Side-chain replacements in a minibinder against a UPF0033 domain

The target was a UPF0033 domain-containing protein from Rhodobacterales.

Target sequence: MKADDEIDASGLLCPLPVLRLRKKMKCLEKGLVIKIFSDDPAAEIDIPHFCMEGNHKILRKNISENGPGITFYIKKC

Starting binder sequence: PSRREFRALLALMRAYAEGSGLSAEEVKAALRRFERSSDEYIRRLARSAIIEIEEGGEYFAEFVRYLEQ

Backbone model:
């Protein structure tokens, strides 16, 4: 799946990954897709919560194969 | 205990966020001391703070406020 922008939040604890996602989302055009990676276990809860509050759609969720982490592909709605 | 270490780390971060006169390099040097903590959460917290400063610090104050809860 192709993304129009991406965030590498490796090493960042909550709430920093969501704060960076929020910033990028403010400037993203409606309908475009952003990819975010986080290795904080809390991101599996925090990122979906942010998307629900902002009415954004999670298109894909990939769990890392080679270590801790999760990737989300999120459409700005 | 780690609670006292957390308070010390938080106080350092708060001072920087409030414009205490510390340079980014001075505060990062102090934060690196916490990266040697026996407490994993303290180590990751200090690393996150250093990374945020290196990325420009835009969310540093909000990070501090989150931790104060």
């Amino acid at each position: 799946m192709k993304a129009d922008d991406e965030i590498d939040a490796s090493g960042l604890l909550c709430p920093l990954p969501v704060l960076r996602l929020r910033k990028k989302m403010k400037c993203l055009e409606k309908g475009l897709v952003i990819k975010i990676f986080s290795d904080d276990p809390a991101a599996e809860i925090d990122i979906p919560h942010f998307c629900m509050e902002g009415n954004h759609k999670i298109l894909r969720k990939n769990i890392s194969e080679n270590g801790p982490g999760i990737t989300f592909y999120i459409k700005k709605c | 205990p780690s609670r006292r270490e957390f308070r010390a780390l938080l106080a350092l971060m708060r001072a920087y966020a409030e414009g205490s006169g510390l340079s980014a390099e001075e505060v990062k040097a102090a934060l690196r001391r916490f990266e040697r903590s026996s407490d994993e959460y303290i180590r990751r917290l200090a690393r996150s703070a250093i990374i945020e400063i290196e990325e420009g610090g835009e969310y540093f104050a909000e990070f501090v406020r989150y931790l104060e809860q």

All structures and binding effects described here were computed, not measured.

The first mutant changed Glu52 to Asn in helix 3 of the starting binder, which served as the template, meaning the best design so far. Glu52 lay against target Leu16 and formed a salt bridge with target Arg20. The predicted binding outlook was strongly negative. No reliable bound arrangement emerged, perhaps because a short, neutral amide could not replace the charge pair.

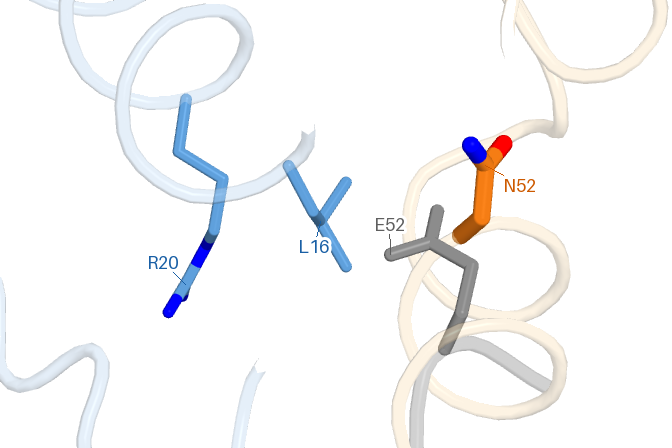
Glu52 to Asn near target Leu16 and Arg20, with the old side chain gray, the new one orange and target residues blue. The close-ups each come from a single predicted structure, whose polar contacts are dashed; the text follows the consensus of the predictions, so the two can differ.

The next mutant combined Arg44 to Asn in helix 3 with Phe63 to Tyr in helix 4. Arg44 touched target Leu13 and paired with Asp39, while Phe63 covered target Pro15 and Leu16. The replacements were predicted to spare affinity, and the template was kept. Both new residues preserved the packing, which apparently mattered more than the lost salt bridge and a lost hydrogen bond from binder Ser48 to target Gly11.

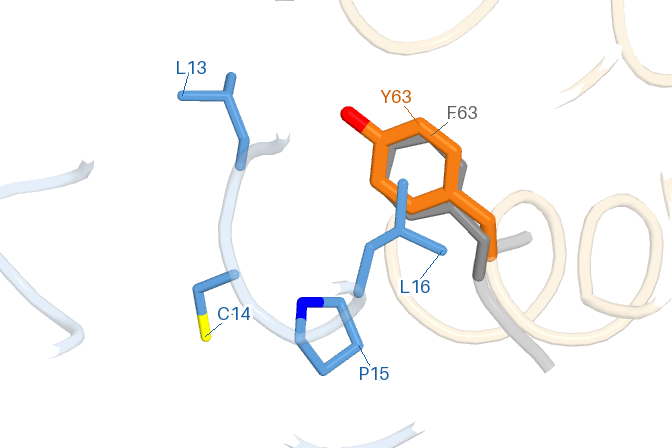
Phe63 to Tyr, with target Leu13, Cys14, Pro15 and Leu16.

Glu52 to Met again replaced the partner of target Leu16 and Arg20. In predicted binding, this mutant was impaired. It could not be placed with confidence; methionine might suit the leucine but offered the arginine no charge.

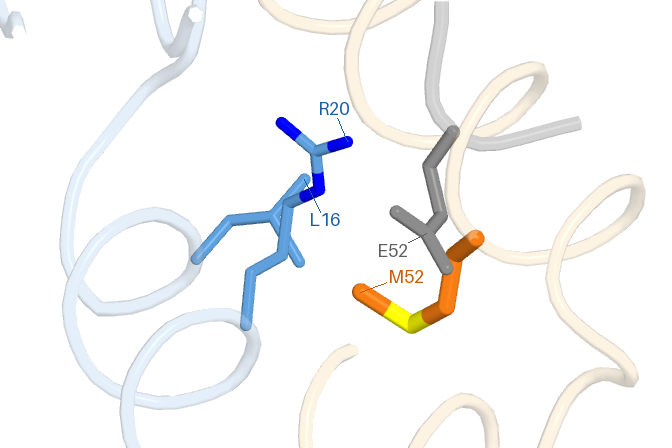
Glu52 to Met, with target Leu16 and Arg20.

Ser48 to Tyr altered a helix 3 residue that hydrogen-bonded to the backbone of target Gly11 and Leu13. The computed outlook was strongly negative. The binding geometry was uncertain, but a large ring probably could not fit so close to the target's main chain.

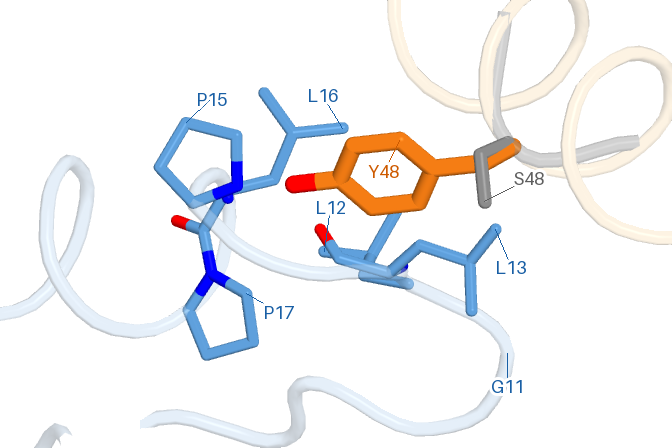
Ser48 to Tyr, overlaid on the template's pose, with target Gly11, Leu12, Leu13 and nearby residues.

Glu52 to Lys reversed the charge facing target Leu16 and Arg20. The replacement was predicted to compromise affinity severely. No dependable complex resulted, plausibly because lysine repelled the arginine that glutamate had attracted.

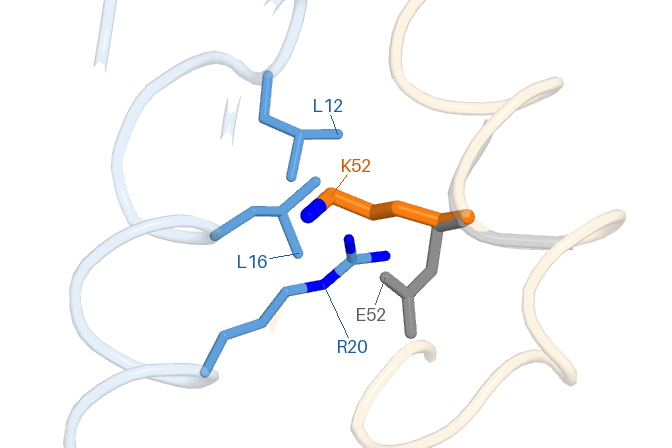
Glu52 to Lys, overlaid on the template's pose, with target Leu12, Leu16 and Arg20.

Glu58 to His changed a binder loop residue that rested against target Lys23 and formed a salt bridge with it. Modelled binding was essentially unchanged, and the replacement was not kept. Histidine only grazed the lysine, while binder Ile51 lost target Gly11 and binder Tyr59 lost target Arg20. This salt bridge thus seemed dispensable.

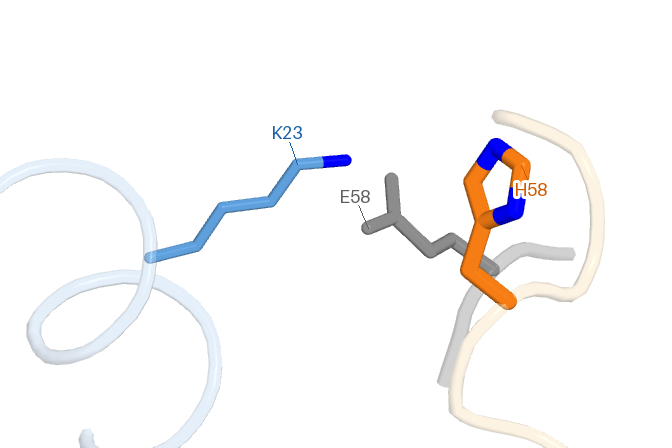
Glu58 to His, with target Lys23.

Glu52 to Asp shortened the acid that met target Leu16 and Arg20. The expected effect on binding was negative. The binder's placement was unresolved, but the result suggested that charge alone was insufficient and that glutamate's reach also counted.

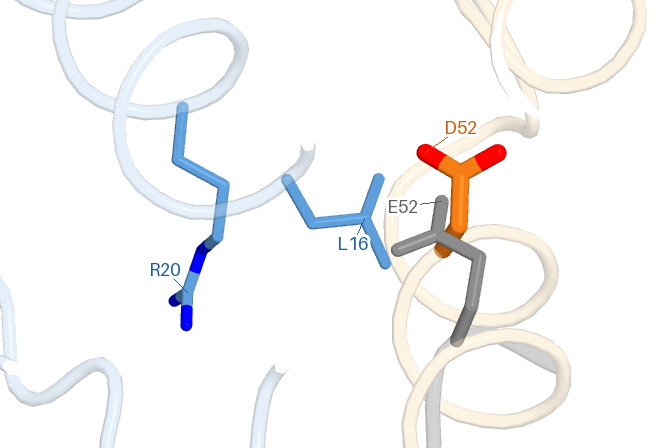
Glu52 to Asp, with target Leu16 and Arg20.

Ser48 to Asn put an amide where the hydroxyl had bonded to the backbone of target Gly11 and Leu13. It was predicted to spare affinity, and the template retained serine. Asparagine kept those bonds and added packing against target Leu12 and Leu16. However, binder Arg44 lost its salt bridge and binder Ile51 parted from target Gly11 and Leu12, so gains and losses may have cancelled.

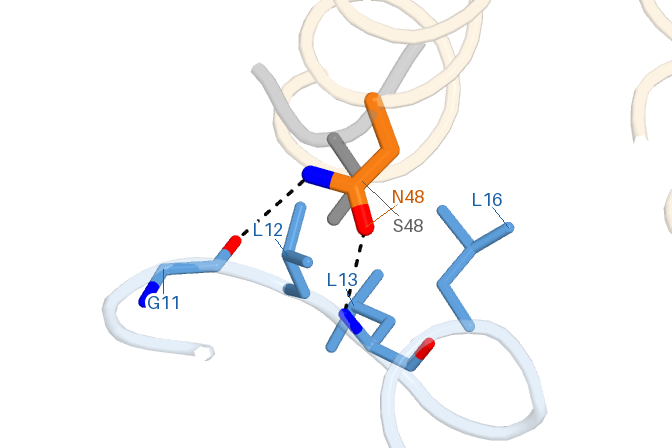
Ser48 to Asn, with target Gly11, Leu12, Leu13 and Leu16.

Tyr59 to Phe removed the hydroxyl from a loop residue lying across Leu19, Arg20 and Lys23 of a target helix. Predicted binding was greatly improved, and this mutant became the template. Phenylalanine touched the same residues, so the contacts did not explain the gain. Possibly the leucine and the hydrocarbon stems of arginine and lysine made a poor environment for a hydroxyl.

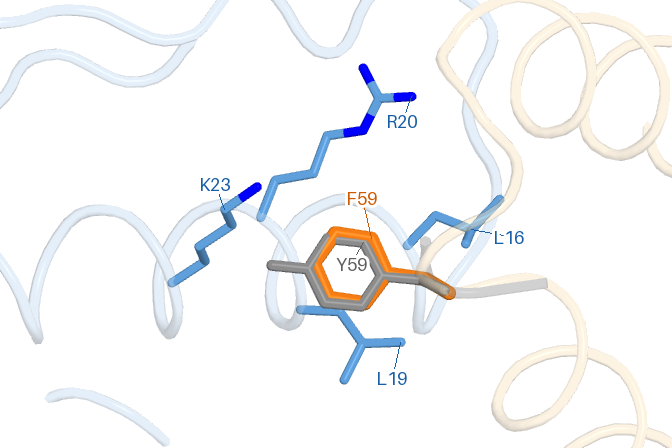
Tyr59 to Phe, with target Leu16, Leu19, Arg20 and Lys23.

Tyr66 to Phe made the same chemical change in helix 4, against target Cys14 and Pro15. The computed outlook was positive, and Phe66 joined Phe59 in the template. The ring kept both partners, and this largely nonpolar stretch of target loop probably preferred the less polar side chain.

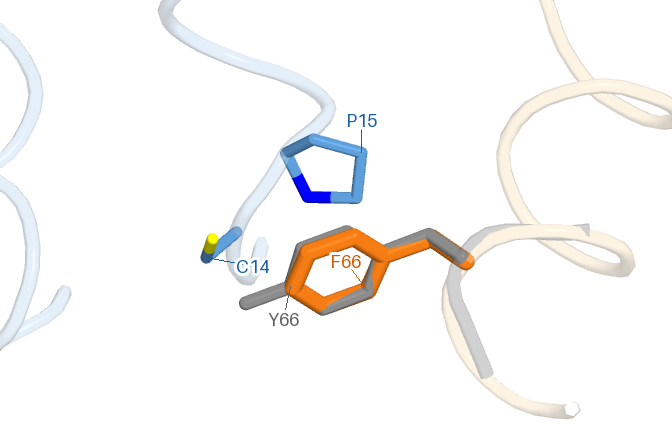
Tyr66 to Phe, with target Cys14 and Pro15.

Leu45 to Lys introduced a charge where helix 3 met target Leu13. It was predicted to compromise affinity severely. Lysine still reached that leucine, but binder Tyr41 no longer did, and binder Arg44 lost its salt bridge and backbone hydrogen bond to target Asp39. A charge within this hydrophobic cluster likely unsettled its neighbours.

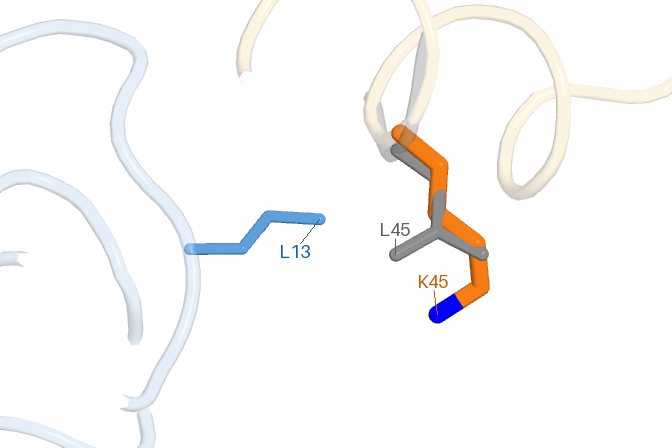
Leu45 to Lys, with target Leu13.

Phe66 to Gly removed the side chain covering target Cys14 and Pro15. Modelled binding was greatly impaired. Glycine made no lasting contact, and binder Ile51 slipped off target Gly11. The missing ring was the likely cause, although glycine may also have destabilized helix 4.

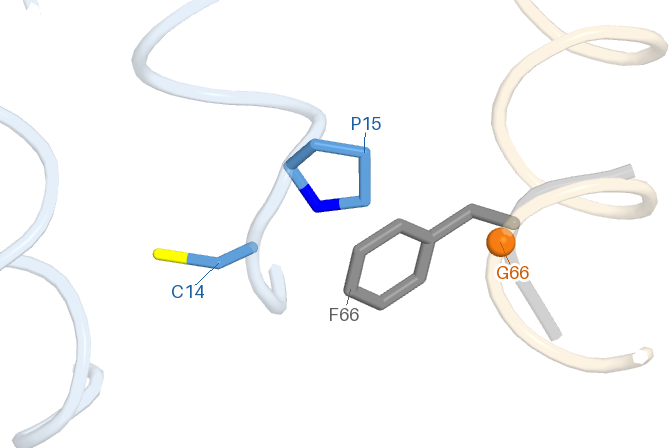
Phe66 to Gly, with target Cys14 and Pro15.

Ile51 to Ala came together with Glu58 to Asp. Ile51, in helix 3, touched target Gly11 and Leu12, and Glu58 paired with target Lys23. The predicted outlook was strongly negative. Ala51 traded its packing for a backbone hydrogen bond to target Arg20, and Asp58 kept only the salt bridge. Binder Arg44 reached target Gly11, while target Arg20 gained a salt bridge to binder Glu55 but lost binder Phe59. The new contacts apparently could not offset the lost packing, though neither replacement could be blamed alone.

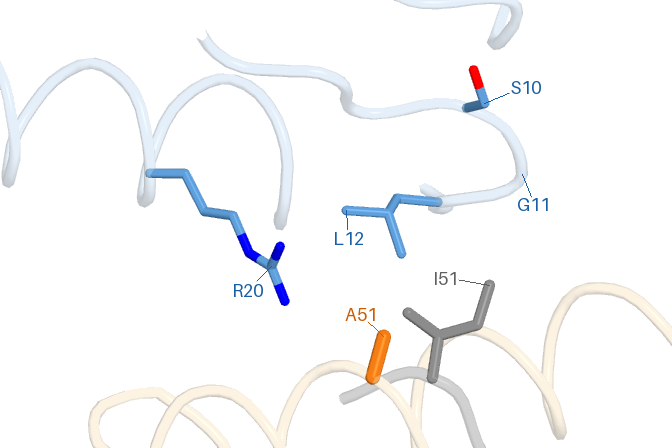
Ile51 to Ala, with target Ser10, Gly11, Leu12 and Arg20.

Leu45 to Tyr and Ser48 to Gln enlarged two residues, the first touching target Leu13 and the second bonding to the backbone of target Gly11 and Leu13. Together they were expected to compromise affinity severely. No trustworthy pose was found. Crowding against the target loop, by either residue or both, was a plausible cause.

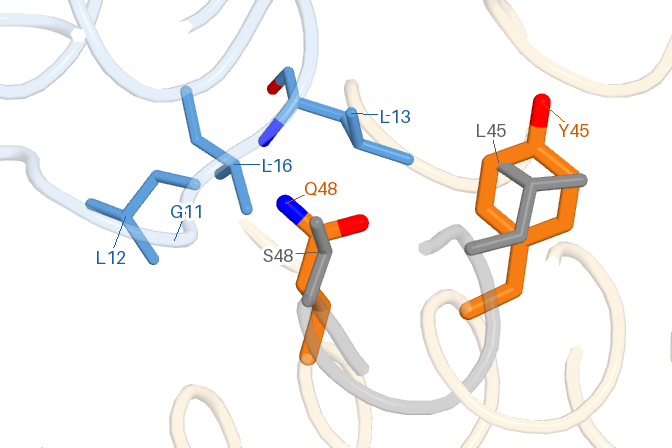
Leu45 to Tyr and Ser48 to Gln, with target Gly11, Leu12, Leu13 and Leu16.

Arg44 to Lys was paired with Phe66 to Tyr. The arginine engaged target Leu13 and Asp39, and the phenylalanine target Cys14 and Pro15. In computed binding, the mutant was impaired. Both positions kept their packing, but Lys44 made no bonds to target Asp39, and binder Glu55 no longer leaned on target Arg20. Given the earlier comparison at position 66, the restored hydroxyl probably contributed; lysine's share was unclear.

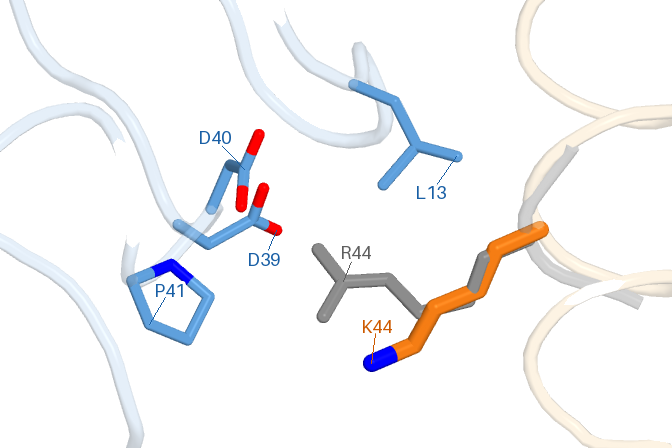
Arg44 to Lys, with target Leu13, Asp39, Asp40 and Pro41.

Phe59 to Val and Phe63 to Gln exchanged two rings, one on target Leu19, Arg20 and Lys23, the other on target Pro15 and Leu16. The modelled outlook was strongly negative. The binder found no well-defined position, probably for want of hydrophobic surface, but the two effects could not be separated.

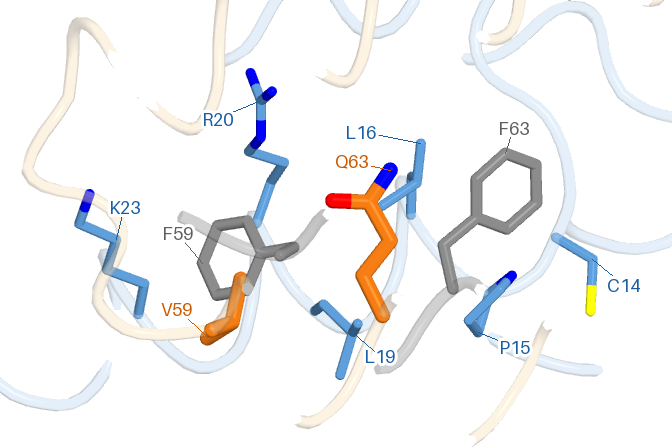
Phe59 to Val and Phe63 to Gln, with target Cys14, Pro15, Leu16, Leu19, Arg20 and Lys23.

Ala30 to Arg accompanied Glu62 to Thr. Ala30, in helix 2, had no persistent target contact, whereas Glu62, in helix 4, touched target Leu19 and formed a salt bridge with target Arg22. The pair was predicted to boost affinity and entered the template. Arg30 made no lasting contact either, and Thr62 kept only the leucine. These contacts did not explain the gain, and neither replacement could be credited separately.

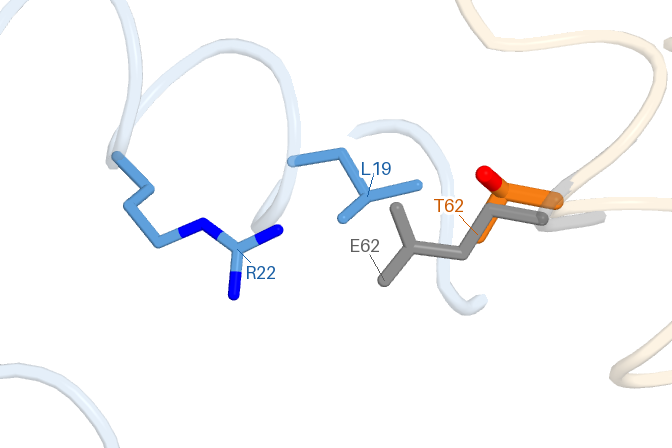
Glu62 to Thr, with target Leu19 and Arg22.

The best design therefore carried Ala30 to Arg, Tyr59 to Phe, Glu62 to Thr and Tyr66 to Phe. Its interface was confidently modelled, and its predicted binding was far better than that of the starting binder.

Final binder sequence: PSRREFRALLALMRAYAEGSGLSAEEVKARLRRFERSSDEYIRRLARSAIIEIEEGGEFFATFVRFLEQ

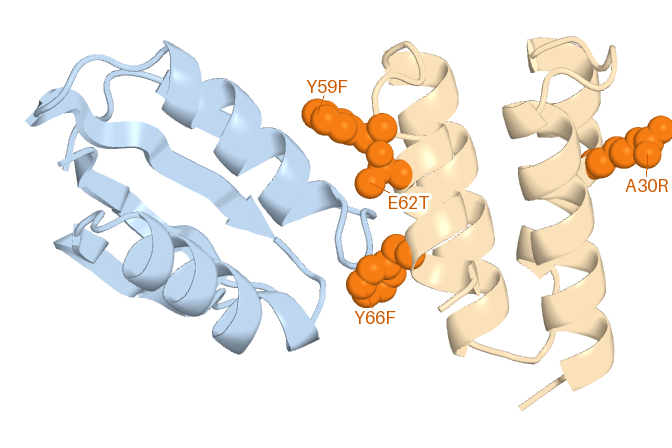
The final complex, with the target pale blue, the binder pale orange and side chains differing from the start as orange spheres.

Overall, the predictions favored nonpolar cover for the target's Gly11 to Pro15 loop and the helix following it. On the binder, this meant phenylalanine rather than tyrosine at 59 and 66, leucine at 45 beside Tyr41, and probably isoleucine at 51 and an aromatic ring at 63.

Among polar positions, they favored glutamate at binder position 52, which shared target Arg20 with binder Glu55, and a compact hydrogen-bonding residue, serine or asparagine, at 48. Salt bridges to target Arg22, Lys23 and Asp39 appeared less important, and threonine at binder position 62 was favored in combination with arginine at 30. The predictions argued against shortening, neutralizing or reversing the acid at 52, adding bulk at 48, placing a positive charge at 45, and stripping the aromatic rings from the interface.